# Binding the active-site face of a Caldalkalibacillus arginine phosphatase

An arginine stands out at this site: a positive charge on a helix, surrounded by loops carrying small, polar and acidic residues. It belongs to the target, the low molecular weight protein arginine phosphatase from Caldalkalibacillus.

Target sequence: MKHILFVCTGNTCRSPLAESLLRHKAPELFHVQSAGIAAVEGGAAAEHVQRLLAEQGVQLDHQSQNVSPELMEWADLILTMTAAHQAILQDMYPEKKDTIYPLKKYVDPNCEQVNIMDPFGGDYHIYKFTMEEIDALLEQLKAKHMDE

Starting minibinder, 82 residues: QKLKFKSVKSFKEFLTSLIKIIKYLLRNAPFSKKVRERLKFLLRSAKVQRENLHDSEMRREFQKYTPFLVKDVVEEIKKENQ

Predicted complex (target, then binder):
């Protein structure tokens, strides 16, 4: 099974959504974790994330954590929410640079918009829009791996 | 959010000052390994941000989350001093 690490800034919004959704879609293909560039350790996912995943019947088991050498070594593939996250991680872990991609770019190398919208500070509908975008990308990710 | 920047130049100046402060702290303060690693992480992040100021989307993302990164480090320092 392939080890996937999703990365955003706080590990409360985008990356917990991606982690929970992928684990739900393809638990037989992937081991999944998520982390932040600047997370408060042990924190909960945002309330809108908890609500959205509950409405989808998707289990959320989340404590916010920061990226670490241990997580970077554990991961076979690191999928970031933005190009900025990728740039930070590639500088910090140059030996892993060829395994770090923005999620959008990884599934669609020709995409014009690389970044996944940050719902932080938005309402439920902004979070739902973000979840739906991530969900569609994760379907493509699953399909990409199944050809292996 | 307390960190609002009117221009690329003002954000560049902020990042430069932050880098100087972190370097000073790493050289002169007897922090634990945990706090030192968080400071090194913030230092590298600030350098990467400064190198990517030409990308407006990347710049806006970094401006949005930098207060939380700084707050995280400050809170770790406070915990160490209790």
């Amino acid at each position: 099974m392939k080890h996937i690490l999703f990365v955003c800034t706080g590990n409360t919004c985008r990356s917990p959504l991606a982690e929970s959704l992928l684990r739900h879609k393809a638990p037989e293909l992937f081991h999944v974790q998520s982390a932040g560039i600047a997370a408060v350790e042990g924190g909960a996912a945002a309330e809108h994330v908890q609500r959205l995943l509950a409405e989808q019947g998707v289990q959320l088991d989340h404590q916010s954590q920061n990226v670490s050498p241990e997580l970077m070594e554990w991961a076979d593939l690191i999928l970031t929410m933005t190009a900025a996250h990728q740039a930070i991680l590639q500088d910090m872990y140059p030996e892993k640079k060829d395994t770090i991609y923005p999620l959008k770019k990884y599934v669609d190398p020709n995409c014009e918009q690389v970044n996944i919208m940050d719902p932080f500070g938005g309402d439920y509908h902004i979070y739902k829009f973000t979840m739906e975008e991530i969900d569609a990308l994760l379907e493509q990710l699953k399909a990409k791996h199944m050809d292996e | 959010q307390k960190l609002k920047f009117k221009s690329v130049k003002s954000f560049k100046e902020f990042l430069t000052s932050l880098i100087k402060i972190i370097k000073y702290l790493l050289r002169n303060a007897p922090f634990s390994k945990k706090v030192r690693e968080r400071l090194k992480f913030l230092l590298r992040s600030a350098k990467v941000q400064r190198e990517n100021l030409h990308d407006s989307e990347m710049r806006r993302e970094f401006q949005k989350y930098t207060p939380f990164l700084v707050k995280d480090v400050v809170e770790e320092i406070k915990k160490e001093n209790q």

Every structure and binding effect described here, however believable, is computed and not measured.

The arginine is the target's R14, and the binder meets it with E61 on helix 3. Binder helix 2 lies along the target helix bearing A84, I88, D91 and M92. Each candidate mutates the best design so far, initially the starting sequence.

## The M92 helix and the I37–E41 loop

The first candidate combines R44→L and F68→W. Binder R44 rests on target M92 and hydrogen bonds to the backbone of D91, while binder F68 only grazes target F120. Predicted affinity is essentially unchanged, and neither mutation is kept. L44 still lies against M92 without the hydrogen bond, and W68 merely brushes target V40, which suggests that the bond is dispensable.

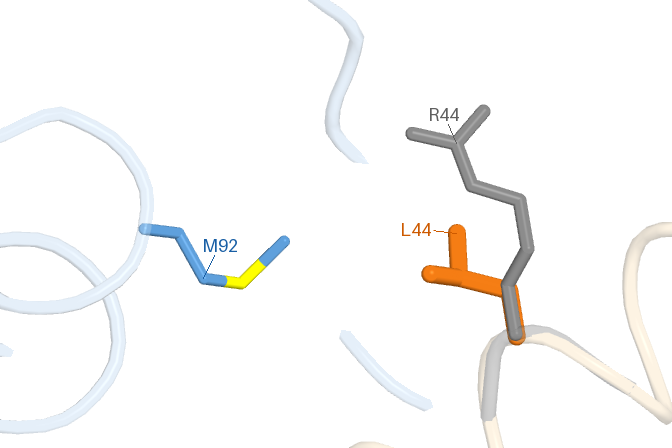
R44→L beside target M92, with the old side chain in gray, the new one in orange and target residues in blue. Dashes in these pictures mark polar contacts in a single prediction; some don't hold up in repeat predictions, and the text doesn't count them.

L69→F changes a helix 3 leucine that sits against target A38. The mutation is predicted to strengthen binding and is carried forward. F69 covers both A38 and A39, probably because a broad ring fits well over such small side chains. Elsewhere, binder F41 gains contact with target V67, and binder D72 forms a hydrogen bond to the backbone of target E41.

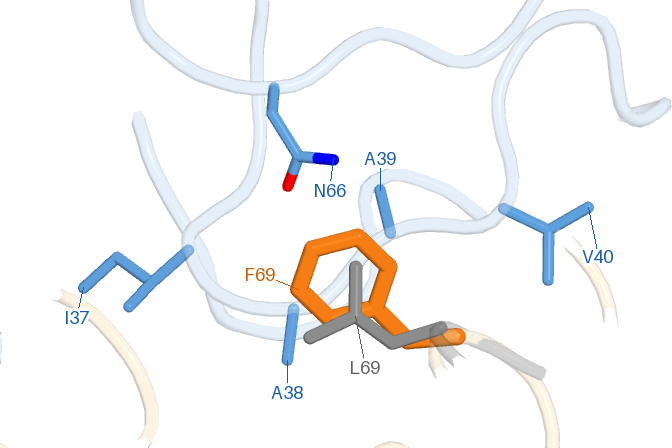
L69→F with target I37, A38, A39, V40 and N66.

R38→L replaces a binder arginine on helix 2 that lies against target E41. Predicted affinity falls sharply, so R38 stays. The variant has no reliable docking arrangement to inspect, but a plausible cause is the loss of a long, positive side chain beside an acidic one.

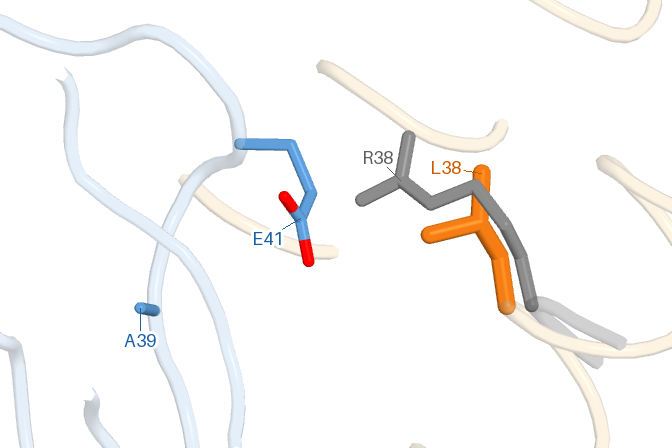
R38→L near target A39 and E41.

The next candidate pairs E57→D with D72→Q. Binder E57 hydrogen bonds to target N115, and binder D72 touches target V40 while bonding to the E41 backbone. This design is inferior by the score and is dropped. The shorter D57 hardly reaches N115, Q72 finds no lasting partner, and binder F41 loses target N66 and V67. Either lost hydrogen bond could contribute.

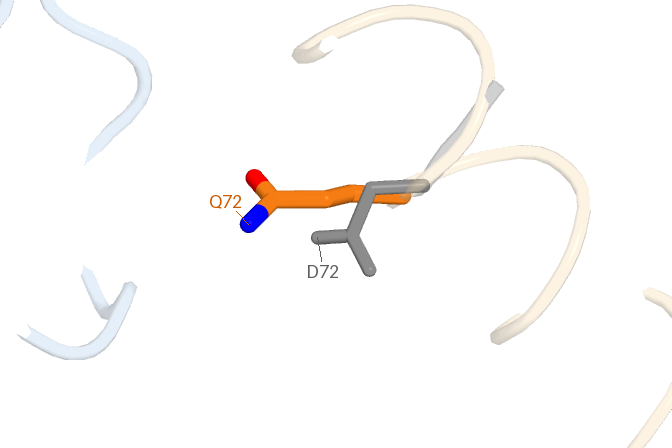
D72→Q, with no target residue near enough to be drawn.

## The pocket around R14 and its rim

E61→Q is tested with F68→W. Binder E61 forms a salt bridge with target R14, hydrogen bonds to T9 and lies against T9 and D118, despite sharing the charge of D118. Binder F68 lightly touches target V40. The pair is predicted to impair binding severely and is discarded. No dependable complex emerges. Glutamine keeps the shape of glutamate without its charge, and W68 was tolerated earlier, so suspicion falls on the lost salt bridge.

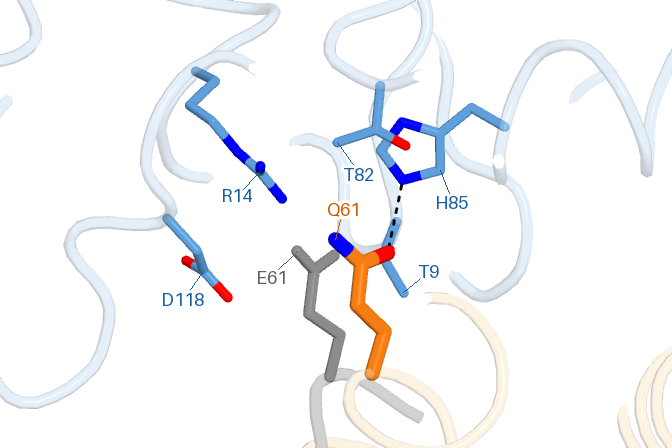
E61→Q among target T9, R14, T82, H85 and D118.

R38→K and E61→Y alter the binder's partners for target E41 and R14, respectively. Predicted affinity decreases greatly, and both are rejected. The binder's placement becomes uncertain. Lysine preserves a positive charge, whereas tyrosine is bulky and neutral, but this pairing cannot show whether lysine alone would serve.

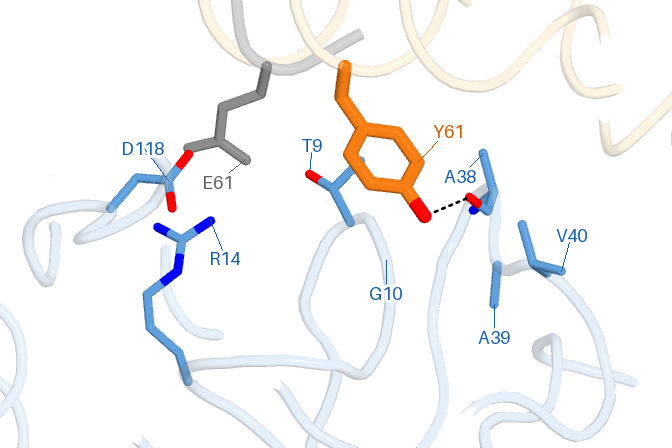
E61→Y with target T9, G10, R14, A38, A39, V40 and D118.

E51→K comes with Y65→E. Binder E51 sits near the like-charged target D91. Binder Y65 lies across target T9, G10, D118 and F120 and hydrogen bonds to D118. The candidate is far inferior by the score and is set aside. It yields no trustworthy structure. Lysine ought to suit D91, so the likelier problem is trading an aromatic hydrogen-bond donor for an acid beside D118, though the two effects are not separated.

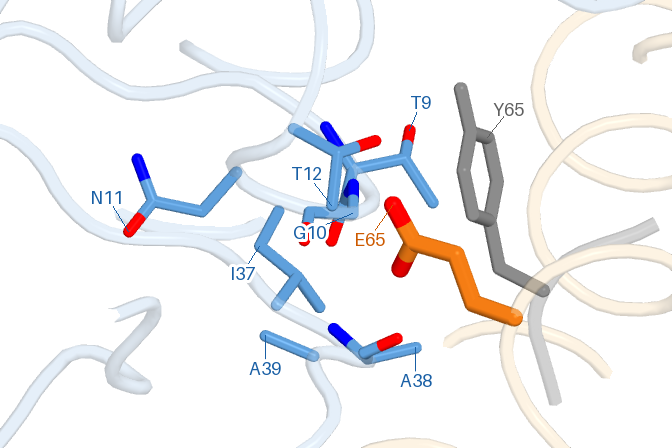
Y65→E with target T9, G10, N11, T12, I37, A38 and A39.

E61→A, on its own, trims the binder side chain that reaches target T9, R14 and D118 to a methyl group. Predicted affinity falls steeply, and E61 is retained. The binder no longer docks convincingly. Here the loss belongs to position 61 alone, and it suggests that pairing with R14 and T9 outweighs any repulsion from D118.

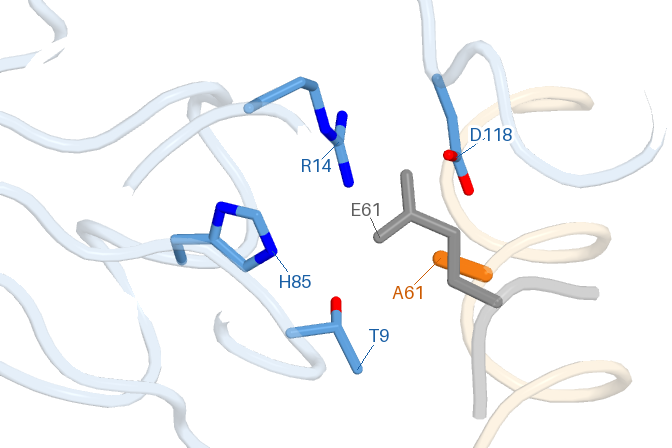
E61→A facing target T9, R14, H85 and D118.

D55→W changes a binder loop residue that skims target A84, while F62→V shrinks a binder ring resting on target T9 and I88. Together they are predicted to weaken binding greatly, and neither is adopted. No clear binding mode remains. Valine may leave a gap and suits helices less well, or tryptophan may disturb the loop.

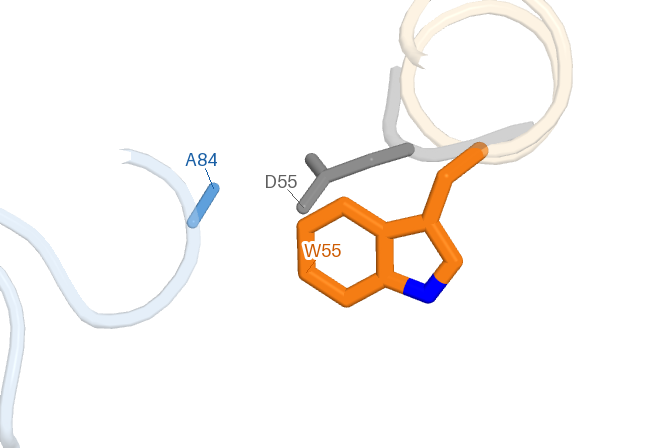
D55→W next to target A84.

E61→L puts a hydrophobic side chain of similar size in place of the binder's link to target R14, T9 and D118. Predicted affinity decreases drastically, and the mutation is discarded. Again the complex is poorly defined. Filling the space is apparently insufficient, as leucine offers neither a charge nor a hydrogen-bond acceptor.

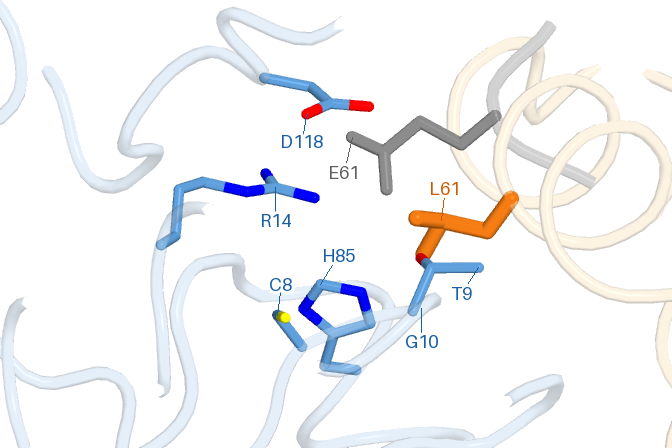
E61→L among target C8, T9, G10, R14, H85 and D118.

## The flanks at D91, M92 and F120

R44→H and K64→H change both binder helices. In the best design so far, R44 lies on target M92 and K64 on target F120, each hydrogen bonding to its partner's backbone. Predicted affinity rises substantially, and both histidines are carried forward.

H44 sits against target D91 and M92, H64 rests on F120, and the binder shifts. Binder R38 now forms a salt bridge with target E41, and binder E37 touches target P69 and hydrogen bonds to Y93. In exchange, binder F41, Y65 and D72 lose their contacts with target N66, F120 and the E41 backbone, respectively. The compact rings may let the helices settle more favorably, but neither can be credited individually.

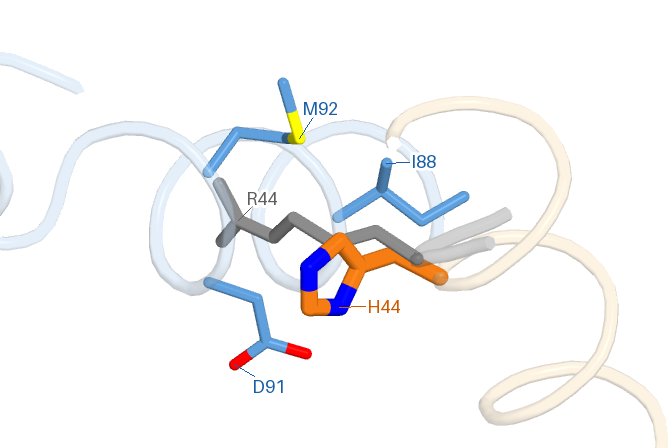
R44→H beside target I88, D91 and M92.

K33→W is combined with E61→A. Binder K33 just brushes target P69, and binder E61 still engages target T9, R14 and D118. The result is markedly inferior by the score and is not kept. W33 does lie against P69, but A61 holds no stable contact, and binder R60 loses its hydrogen bond to the target D118 backbone. Added contact at the edge seems unable to replace the central salt bridge.

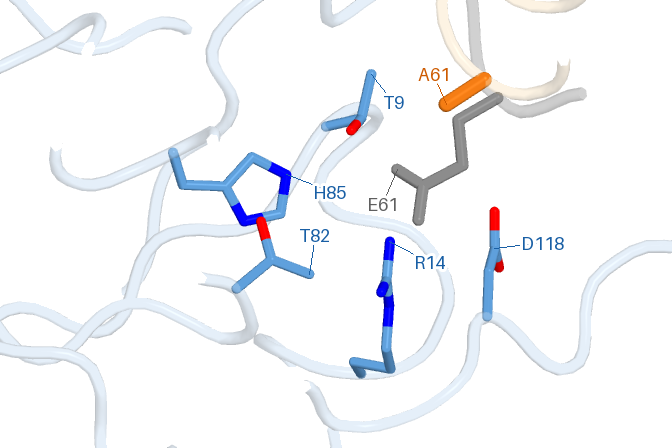
E61→A with target T9, R14, T82, H85 and D118.

R38→L and F69→M replace the binder's salt-bridge partner for target E41 and its ring on target A38. They are predicted to impair binding heavily, so both original residues stay. The docking is unreliable. R38→L caused a large predicted loss alone, so this says little about methionine at 69.

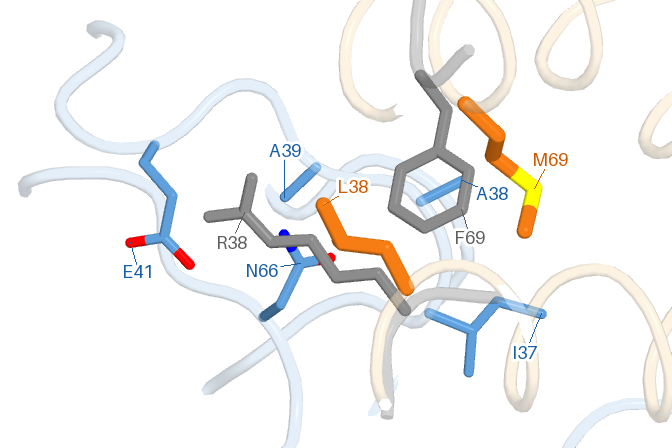
F69→M and R38→L with target I37, A38, A39, E41 and N66.

R60→W accompanies E61→P. Binder R60 lies on target F120 and hydrogen bonds to the backbones of D118 and F120, while binder E61 pairs with target R14 and T9. Predicted affinity falls a long way, and the pair is rejected. No credible arrangement is found. Proline removes the charge and probably distorts helix 3, obscuring any effect of the tryptophan.

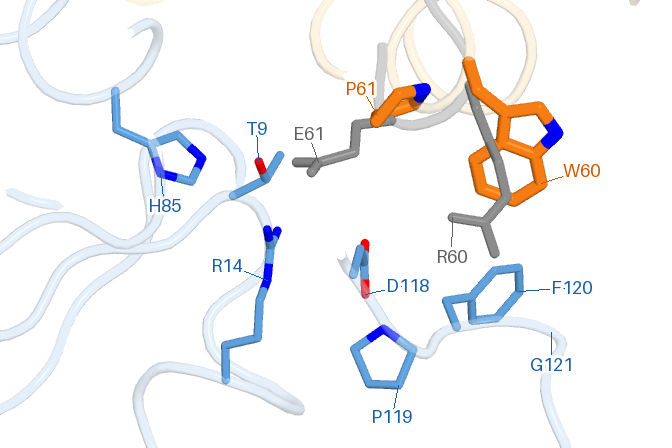
E61→P and R60→W with target T9, R14, H85, D118, P119, F120 and G121.

## The patch around I88 and the edge at V40

F41→L and V48→Y both lie on binder helix 2. F41 contacts target I37, V67, I88, L89, M92 and Y93, and V48 contacts target A84 and I88. Predicted affinity increases, and this becomes the best design so far.

L41 touches target I37, N66 and M92, while Y48 spreads over A84, A87 and I88. Binder H44 gains a hydrogen bond and binder K47 a salt bridge, both to target D91, and binder R38 now also rests against target E41. Binder E37 and R60 lose their hydrogen bonds to the target. Moving bulk along the helix may seat it better against D91, although neither mutation is tested alone.

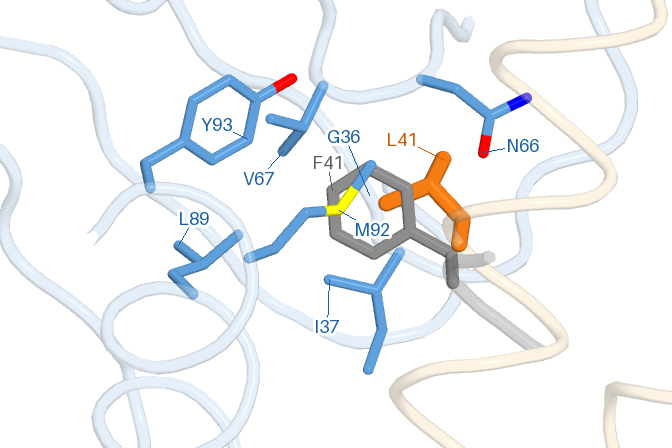
F41→L with target G36, I37, N66, V67, L89, M92 and Y93.

K71→F is paired with D72→E. Binder K71 has no consistent target partner, while binder D72 touches target V40 and once again bonds to the E41 backbone. Predicted affinity holds about level, and the mutations are not kept. F71 also finds no partner, and E72 preserves the aspartate's contacts. Binder S45, E61 and F62 gain contacts with target I88, H85 and T9, respectively, perhaps offsetting those lost by binder K47 with target D91 and binder M58 with target A84.

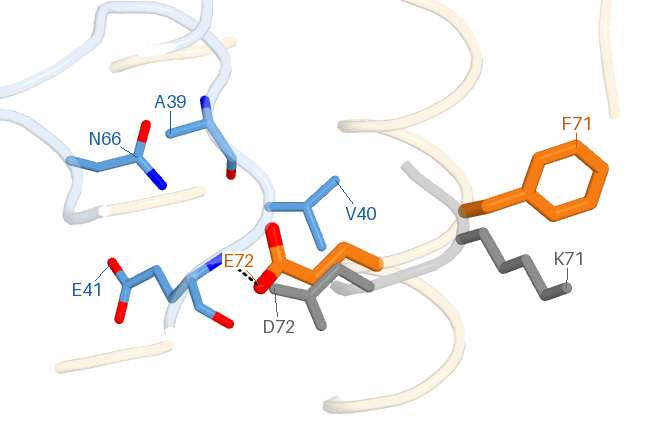
D72→E and K71→F with target A39, V40, E41 and N66.

## The resulting design

The overall best carries F41→L, R44→H, V48→Y, K64→H and L69→F. It is far superior to the start by the score, and its interface is modelled with confidence.

Final sequence: QKLKFKSVKSFKEFLTSLIKIIKYLLRNAPFSKKVRERLKLLLHSAKYQRENLHDSEMRREFQHYTPFFVKDVVEEIKKENQ

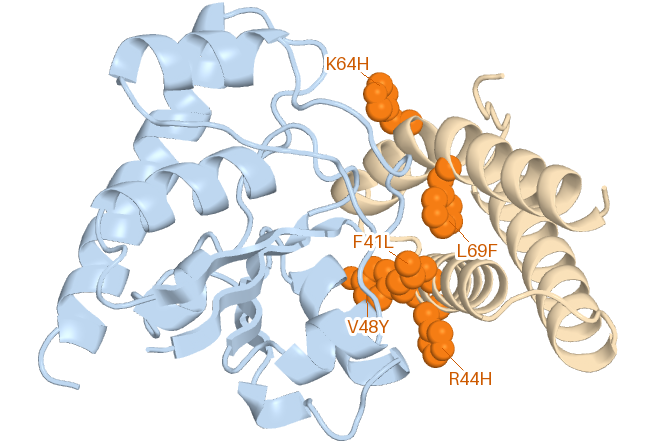
The whole final complex, with the target in pale blue, the binder in pale orange and side chains that differ from the start as orange spheres.

## What this target wants

The predictions most clearly favor glutamate at binder position 61, paired with target R14 and T9, and arginine at 38, facing target E41. Single mutations support both, as they do phenylalanine over leucine at 69, above target A38 and A39.

Support for the rest comes from paired mutations. The predictions favor histidines at binder positions 44 and 64, against target D91 and M92 and against F120, respectively. They also favor leucine at 41 together with tyrosine at 48, covering the largely hydrophobic surface of target I37, A84, A87, I88 and M92. Binder Y65 and F62 are worth keeping as aromatics, E57 for its reach to target N115, and an acid at 72 for the target E41 backbone.

The predictions argue against neutral replacements at binder position 61, leucine at 38 and, less certainly, an acid at 65 beside target D118. Larger aromatics at the peripheral binder positions 33, 68 and 71 show no predicted benefit in the combinations tried.